The target is elongation factor 1-beta from Thermoprotei.

Target sequence: MGKLVVIIKVFPKDININLDNLVETIRKNLPSYYEIKKYEKVPIAFGLSALVLSITMPEDVKGGTEELENLIRNLGEVSEVNVEYVSRI

Starting antibody Fv, numbered sequentially along its heavy (H:) and light (L:) chains, whose prefixes distinguish its residues from the target's: VH: QVQLQETGGGLVQPGGSMKISCVTSGFTLSKYVMSWVRQSPGKGLEWVAEILMKQFSGTTYYAPSVKGRFTVSRDDSQNMVYLQMNNLRAEDTGIYYCAQVDERKVAMDYWGQGTTVTVSS VL: DIVLTQTPLTLPVSPGQRATISCRASQSLSKYFLNYLNWYQQKPGQPPKLLVHAASKLASGVPARFSGSGSGTDFTLTIHPVEPEDFATYYCQQVLSDPYTFGGGTKLEIK

This is the structural model for those sequences.
């Protein structure tokens, strides 16, 4: 079964949110067929960082990345998500 | 139509103070990070200061060259961004632009026309 | 601070030709498949105008004759075909690390 790598940027709702803790919150709330491979903290404005995740998922998930985006977006610590890159592996 | 217009520049002596303004229209100011960038022949383009939107408590950041001397502020209800410049030095001379920062692009998406600040004895 | 070195300083081209402008960073601007480099155009008496963000993504309203590419430390802006309105100065900007810094500019001139 083919897999996708999804690079997704997660914008925190508040400057005080600990992004390392947010990764673990995301991990706990995703179905097991989503696997977080790596994450980074990146600037989105001077002094403000977002979380960038590399996530693998099955290529045959219904609706593509929509479920992944919504599960993350619906967390109370998350303002918004943006899919930056999708590629087959 | 996004519009930004800086005002308040002029001639000032070293050690003096000046407040410049950015009048905004065509967008909801409170939803955007705003930045000040200056341009001079000797230093080119140089980021100066940035102010986050109220979602992030309006936190401010400054380049090391101006920290402690400059204060950026905003009045979202009046569509204004301000830069208070104190203890001005010759190296602060330049054209000062305000810019609307798009946090998703991480880019200065729209810029004003600039106002010239000249620090000279 | 991350230093951006643009080459050439001045680029003479004729309309209709290809222009290629280079920006080299003192350290990688790539972080996990994302490239934190922007391109701006500036004409005399005007502010900079955003052309490209994330190294390769065109800003709204920018003609398709502009393209950005590159990763790591090496980035290019390409204009093909060059039109008369494209003669201007082009700046790269890094937005990975504080303070955000700009390249010194490349002036595109009519040959």
């Amino acid at each position: 079964m083919g897999k996708l790598v999804v690079i997704i940027k997660v914008f925190p709702k508040d400057i005080n949110i600990n992004l390392d803790n947010l990764v673990e919150t995301i991990r706990k709330n995703l179905p097991s067929y989503y696997e977080i491979k790596k994450y980074e903290k990146v600037p989105i404005a001077f002094g403000l960082s977002a979380l960038v995740l590399s996530i693998t998922m099955p290529e045959d998930v219904k609706g593509g990345t929509e479920e992944l985006e919504n599960l993350i977006r619906n967390l109370g610590e998350v303002s918004e998500v943006n899919v930056e890159y999708v590629s087959r592996i | 139509q996004v519009q930004l217009q800086e005002t308040g520049g002029g001639l000032v002596q070293p050690g003096g103070s000046m407040k410049i303004s950015c009048v905004t229209s065509g967008f909801t100011l409170s939803k955007y990070v705003m930045s000040w960038v200056r341009q001079s022949p000797g230093k080119g383009l140089e980021w100066v200061a940035e102010i986050l939107m109220k979602q992030f408590s309006g936190t401010t950041y400054y380049a090391p060259s101006v920290k402690g001397r400059f204060t950026v502020s905003r009045d979202d209800s009046q569509n204004m961004v301000y830069l208070q410049m104190n203890n001005l030095r010759a190296e602060d001379t330049g054209i000062y632009y305000c810019a609307q920062v798009d946090e998703r692009k991480v880019a200065m998406d729209y810029w004003g026309q600039g106002t010239t600040v000249t620090v000279s004895s | 601070d991350i230093v951006l070195t643009q080459t050439p300083l001045t680029l003479p081209v004729s309309p209709g030709q290809r222009a290629t402008i280079s920006c080299r960073a003192s350290q990688s601007l790539s972080k996990y498949f994302l490239n934190y480099l922007n391109w701006y155009q500036q004409k005399p008496g005007q502010p900079p105008k955003l052309l490209v963000h994330a190294a390769s993504k065109l800003a709204s309203g920018v003609p398709a004759r502009f393209s950005g590419s590159g990763s790591g430390t090496d980035f290019t802006l390409t204009i093909h075909p060059v039109e008369p309105e494209d003669f201007a100065t082009y700046y790269c900007q890094q937005v990975l690390s504080d303070p955000y810094t700009f390249g010194g500019g490349t002036k595109l001139e009519i040959k």

Every structure and outcome here comes from computation, with no assay behind it.

The first candidate combines H:E50Y and H:F56W. H:E50 lies against F46 and hydrogen-bonds to its backbone, while H:F56 rests on D14, I15 and L48. The predicted effect of the pair is an impairment relative to the reference, the best design so far. No reliable binding arrangement emerges. Lost bonding or added bulk could be responsible.

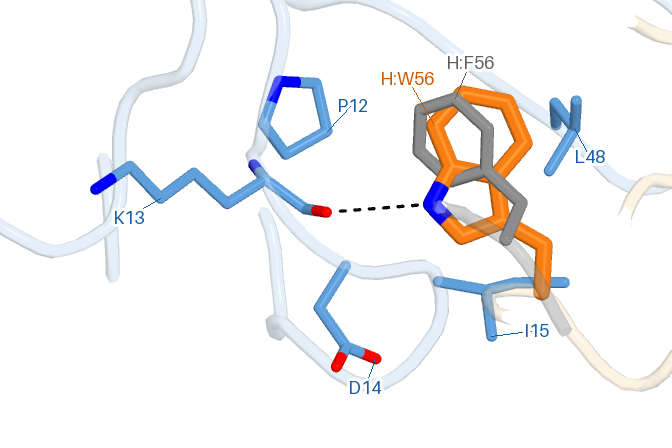
H:F56W near P12, K13, D14, I15 and L48, with the old side chain gray, the new one orange and target residues blue. The close-ups each come from a single predicted structure, whose polar contacts are dashed; the text goes by what most predictions agree on, which may be fewer bonds.

L:L96Y and L:D98W place aromatic rings in CDR-L3, where L:L96 grazes P43 and L:D98 touches F46. When both are introduced into the reference, predicted binding declines. The complex cannot be modelled with confidence, so crowding is only a guess.

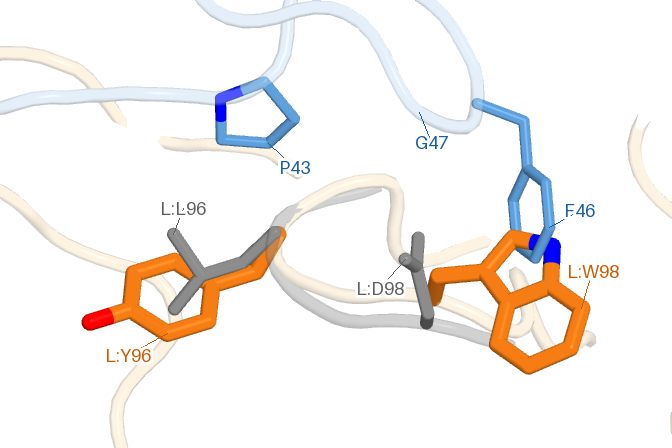
L:L96Y and L:D98W, laid onto the earlier design's pose, near P43, F46 and G47.

L:Y36N shortens a CDR-L1 residue that leans on V42. If this swap is made, binding is expected to weaken. The variant has no dependable structure, but a small amide probably covers valine less well than a ring does.

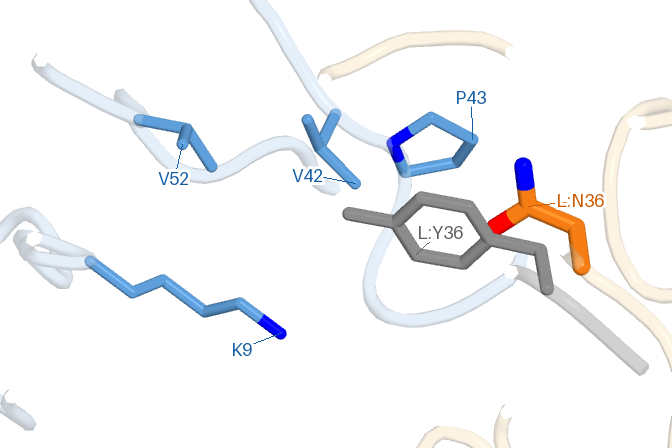
L:Y36N near K9, V42, P43 and V52.

H:V106D accompanies L:Y100F. H:V106 contacts I44, and L:Y100 meets F46 while hydrogen-bonding to the backbone of A45 and F46. Introduced together, the swaps impair predicted binding. The geometry is uncertain, and either a charge beside hydrophobic I44 or the missing tyrosine hydroxyl might explain the loss.

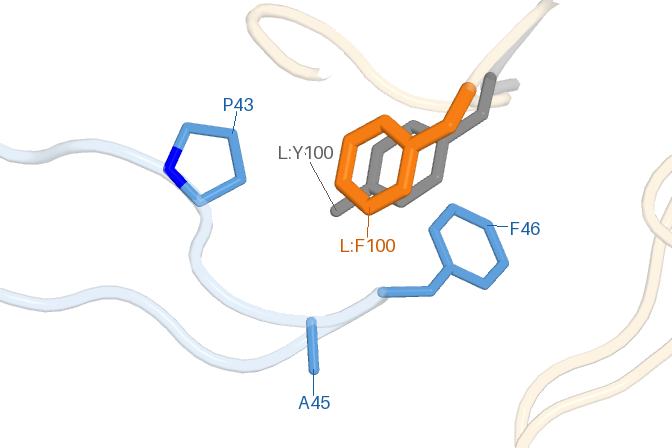
L:Y100F near P43, A45 and F46.

H:V106L enlarges the same neighbor of I44, and L:L34Q makes polar a residue that touches V52 and E84. This candidate versus the reference: weaker, by prediction. It settles into no trustworthy pose, leaving the cause open.

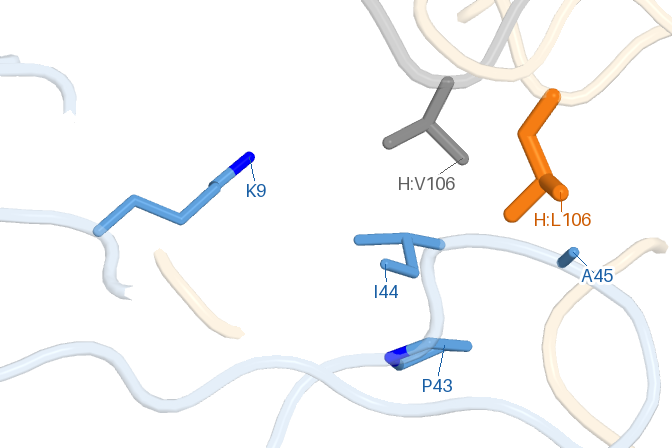
H:V106L near K9, P43, I44 and A45.

H:V101W and H:E103R alter CDR-H3, where H:V101 makes no lasting target contact and H:E103 lies against I44. The modelled complex binds more tightly, and this candidate becomes the reference. H:W101 covers I44 and A45 and hydrogen-bonds to the I44 backbone, while H:R103 stays on I44. H:L52 picks up L48, although H:V33 leaves A45 and L:Y36 leaves V42. An indole suits a hydrophobic strand with an available backbone partner, but the charge reversal may also contribute.

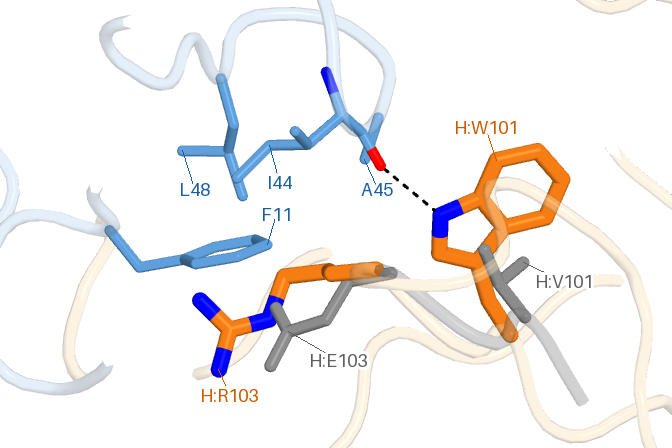
H:V101W and H:E103R near F11, I44, A45 and L48.

L:Y32W enlarges a CDR-L1 ring that, in the current reference, touches only E40. The computed verdict is an improvement, and the swap is carried forward. L:W32 spreads across I7, K38, Y39, E40, V52, L53 and S54. The broader ring probably succeeds by covering more of these neighboring strands.

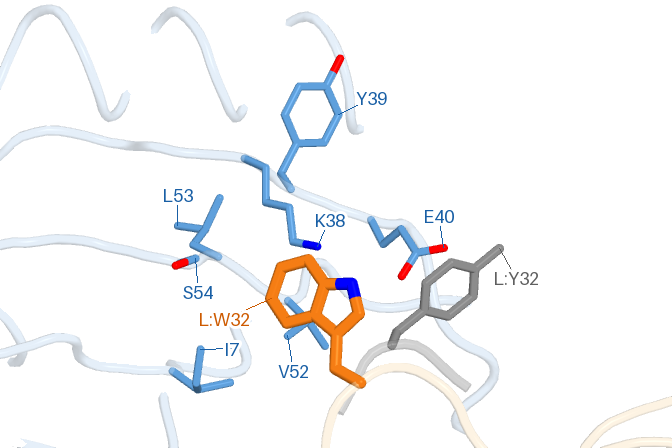
L:Y32W near I7, K38, Y39, E40, V52, L53 and S54.

H:S57G removes a CDR-H2 side chain that just brushes I15. When it enters the reference, predicted binding holds about steady, and the swap is not kept. The glycine has no persistent contact, while H:F56 gains one with K13. The serine apparently contributes little.

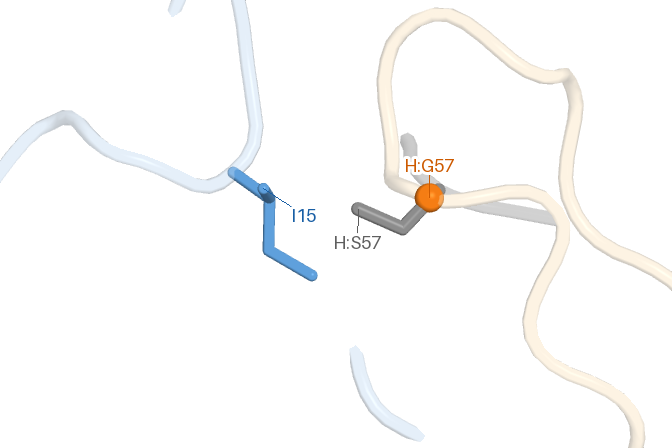
H:S57G near I15.

H:L52Y replaces a leucine now in only light contact with I15, A45 and F46. If it is introduced, binding is predicted to weaken. Yet the tyrosine lies against A45, F46 and L48 and hydrogen-bonds to the backbone of F46 and L48. These added contacts do not explain the decline.

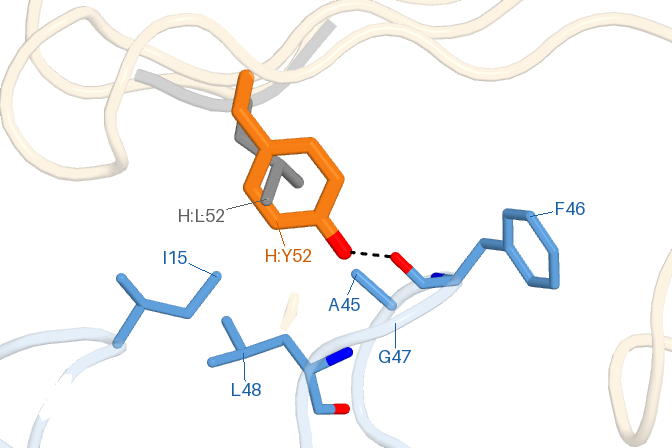
H:L52Y near I15, A45, F46, G47 and L48.

H:F56Y adds a hydroxyl to the ring on D14, I15 and L48, and H:V106M lengthens the residue on I44. Together they impair modelled binding. H:Y56 adds K13 and a hydrogen bond to the P12 backbone, H:M106 adds P43, and H:R103 reaches F11. However, L:Y36 loses P43 and L:Y100 no longer rests on F46, so the local gains may come at the light chain's expense.

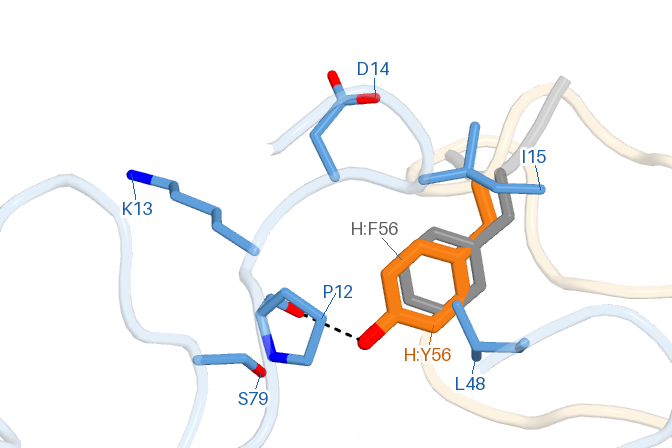
H:F56Y near P12, K13, D14, I15, L48 and S79.

L:Y36W enlarges a ring that currently sits on P43. Against the reference, the prediction is weaker binding. The tryptophan contacts V42 instead, and L:W32 shifts toward V42 and P43, abandoning K38, Y39 and V52. A new backbone hydrogen bond from H:R104 to K9 evidently does not compensate. With asparagine also faring worse, tyrosine seems the best fit of those tried.

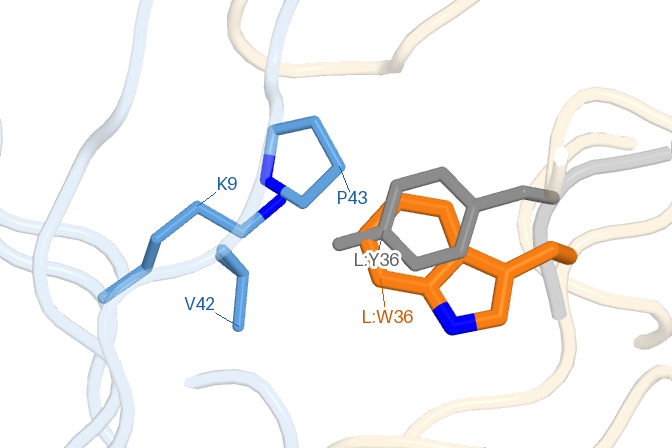
L:Y36W near K9, V42 and P43.

H:G58S changes a CDR-H2 residue with no stable target contact, and L:L34G removes the side chain on V52 and E84. The resulting complex is predicted to bind far more tightly and becomes the reference. Neither new residue holds a contact of its own. Instead, L:K31 settles against E40, L:F33 reaches V52, and L:W32 gains a backbone hydrogen bond with E40 while releasing Y39. Glycine may let CDR-L1 seat itself better, though the serine's share is unknown.

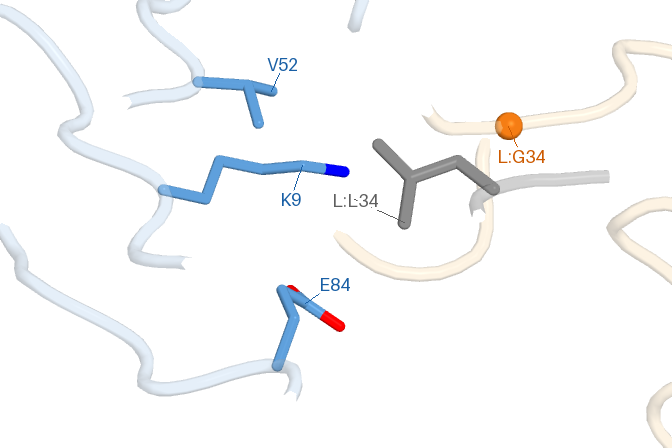
L:L34G near K9, V52 and E84.

L:K31E reverses the charge of a lysine that lies along E40, V42 and P43, forms a salt bridge with E40 and hydrogen-bonds to the K41 backbone. The computed effect is a severe impairment. The glutamate sits close to E40, and contacts lapse between L:W32 and L53, L:Y36 and V42, and L:L96 and P43. Repulsion in place of attraction probably unsettles the surrounding light-chain surface.

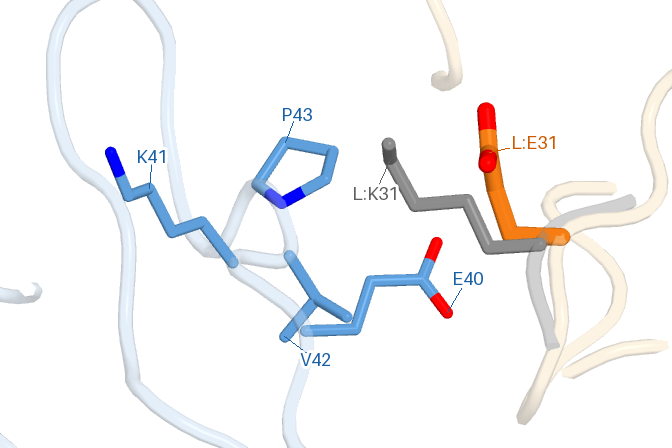
L:K31E near E40, K41, V42 and P43.

L:K31R keeps the positive charge facing E40, while L:V95H changes a CDR-L3 residue that skims P43. With both in the reference, predicted binding declines. Arginine preserves the salt bridge and the K41 hydrogen bond but gives up V42 and P43, and histidine remains marginal. L:W32 loses L53, although H:V33 gains A45 and H:R103 gains F11. Lysine's fit may matter alongside its charge, but the histidine could also be responsible.

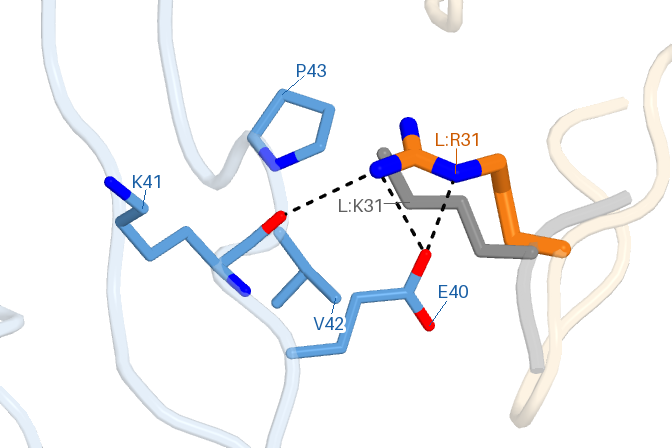
L:K31R near E40, K41, V42 and P43.

H:L52D puts an acid in place of the leucine bordering I15, A45 and F46. If this swap is made, binding is expected to weaken sharply. The aspartate touches L48, and H:R103 gains F11. Burying a charge in these nonpolar surroundings is probably costly, and the tyrosine result suggests that size or polarity is constrained here too.

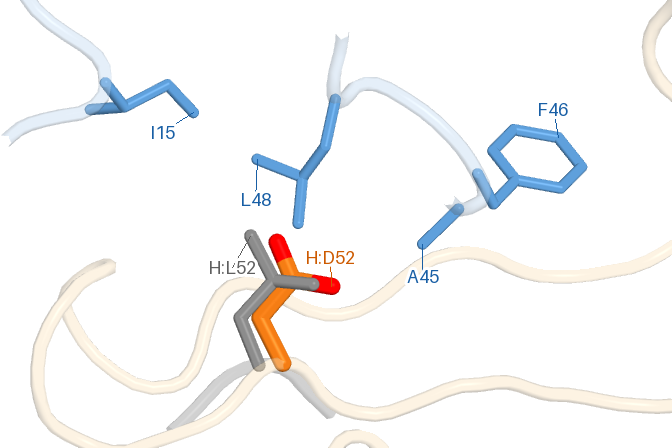
H:L52D near I15, A45, F46 and L48.

H:W101E replaces the indole on I44 and A45, and L:K31R again alters the partner of E40. Introduced together, they greatly impair predicted binding. H:E101 only grazes A45 and lacks the I44 hydrogen bond, while L:R31 keeps the salt bridge but loses V42, P43 and the K41 bond. H:V33 and L:Y100 gain A45, and L:D98 bonds to the G47 backbone. The drop exceeds that of the earlier L:K31R candidate, which points toward the lost tryptophan without isolating it.

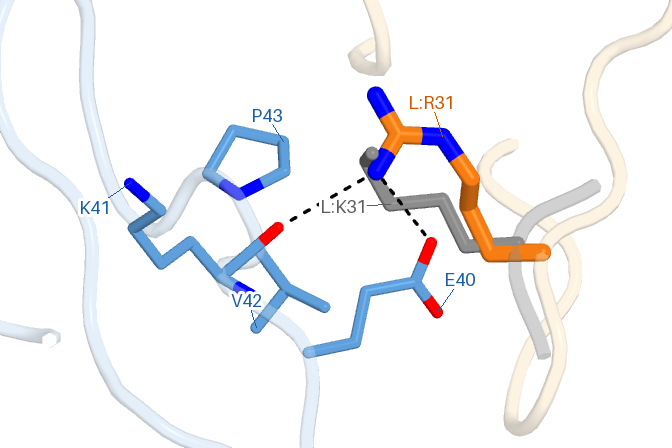
L:K31R near E40, K41, V42 and P43.

H:W101Q exchanges the same indole for an amide, and L:Y36W enlarges the ring now on V42 and P43. Compared with the reference, modelled binding is far weaker. No credible pose results. L:Y36W was already unfavorable alone in an earlier reference, and uncovering I44 and A45 plausibly adds to the cost.

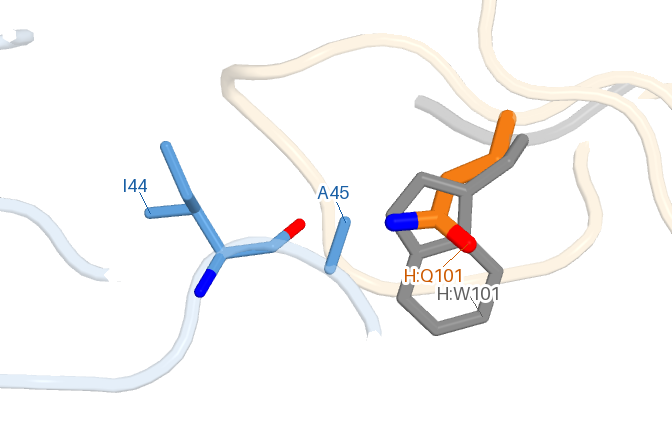
H:W101Q, laid onto the earlier design's pose, near I44 and A45.

The best design carries H:G58S, H:V101W, H:E103R, L:Y32W and L:L34G. Its interface is modelled with confidence, and it is predicted to bind far better than the starting antibody.

Final sequence: VH: QVQLQETGGGLVQPGGSMKISCVTSGFTLSKYVMSWVRQSPGKGLEWVAEILMKQFSSTTYYAPSVKGRFTVSRDDSQNMVYLQMNNLRAEDTGIYYCAQWDRRKVAMDYWGQGTTVTVSS VL: DIVLTQTPLTLPVSPGQRATISCRASQSLSKWFGNYLNWYQQKPGQPPKLLVHAASKLASGVPARFSGSGSGTDFTLTIHPVEPEDFATYYCQQVLSDPYTFGGGTKLEIK

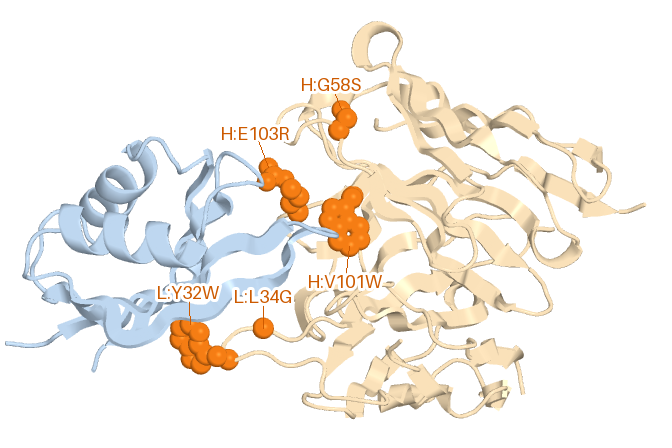
The whole final complex, with the target pale blue, the binder pale orange and side chains that differ from the start as orange spheres.

The predictions favor a binder that covers the target's stretch from E40 to L48 with nonpolar surface while hydrogen-bonding to its backbone. Tryptophan at H:101 serves I44 and A45, with H:V106 and H:R103 also on I44. H:W47, H:Y61, L:D98 and L:Y100 surround F46, and H:E50 and L:Y100 bond to its backbone. H:F56 covers D14, I15 and L48, while H:R104 pairs with E80.

In CDR-L1, the predictions favor lysine at L:31 opposite E40, tryptophan at L:32 across the strands, and tyrosine at L:36 on V42 and P43. Glycine at L:34, tested only with H:S58, appears to leave room for its neighbors. They disfavor an acid facing E40, aspartate or tyrosine at H:52, asparagine or tryptophan at L:36 and, on the evidence of paired swaps, small polar replacements for H:W101. Extra bulk is best avoided where it displaces contacts that neighboring residues already make.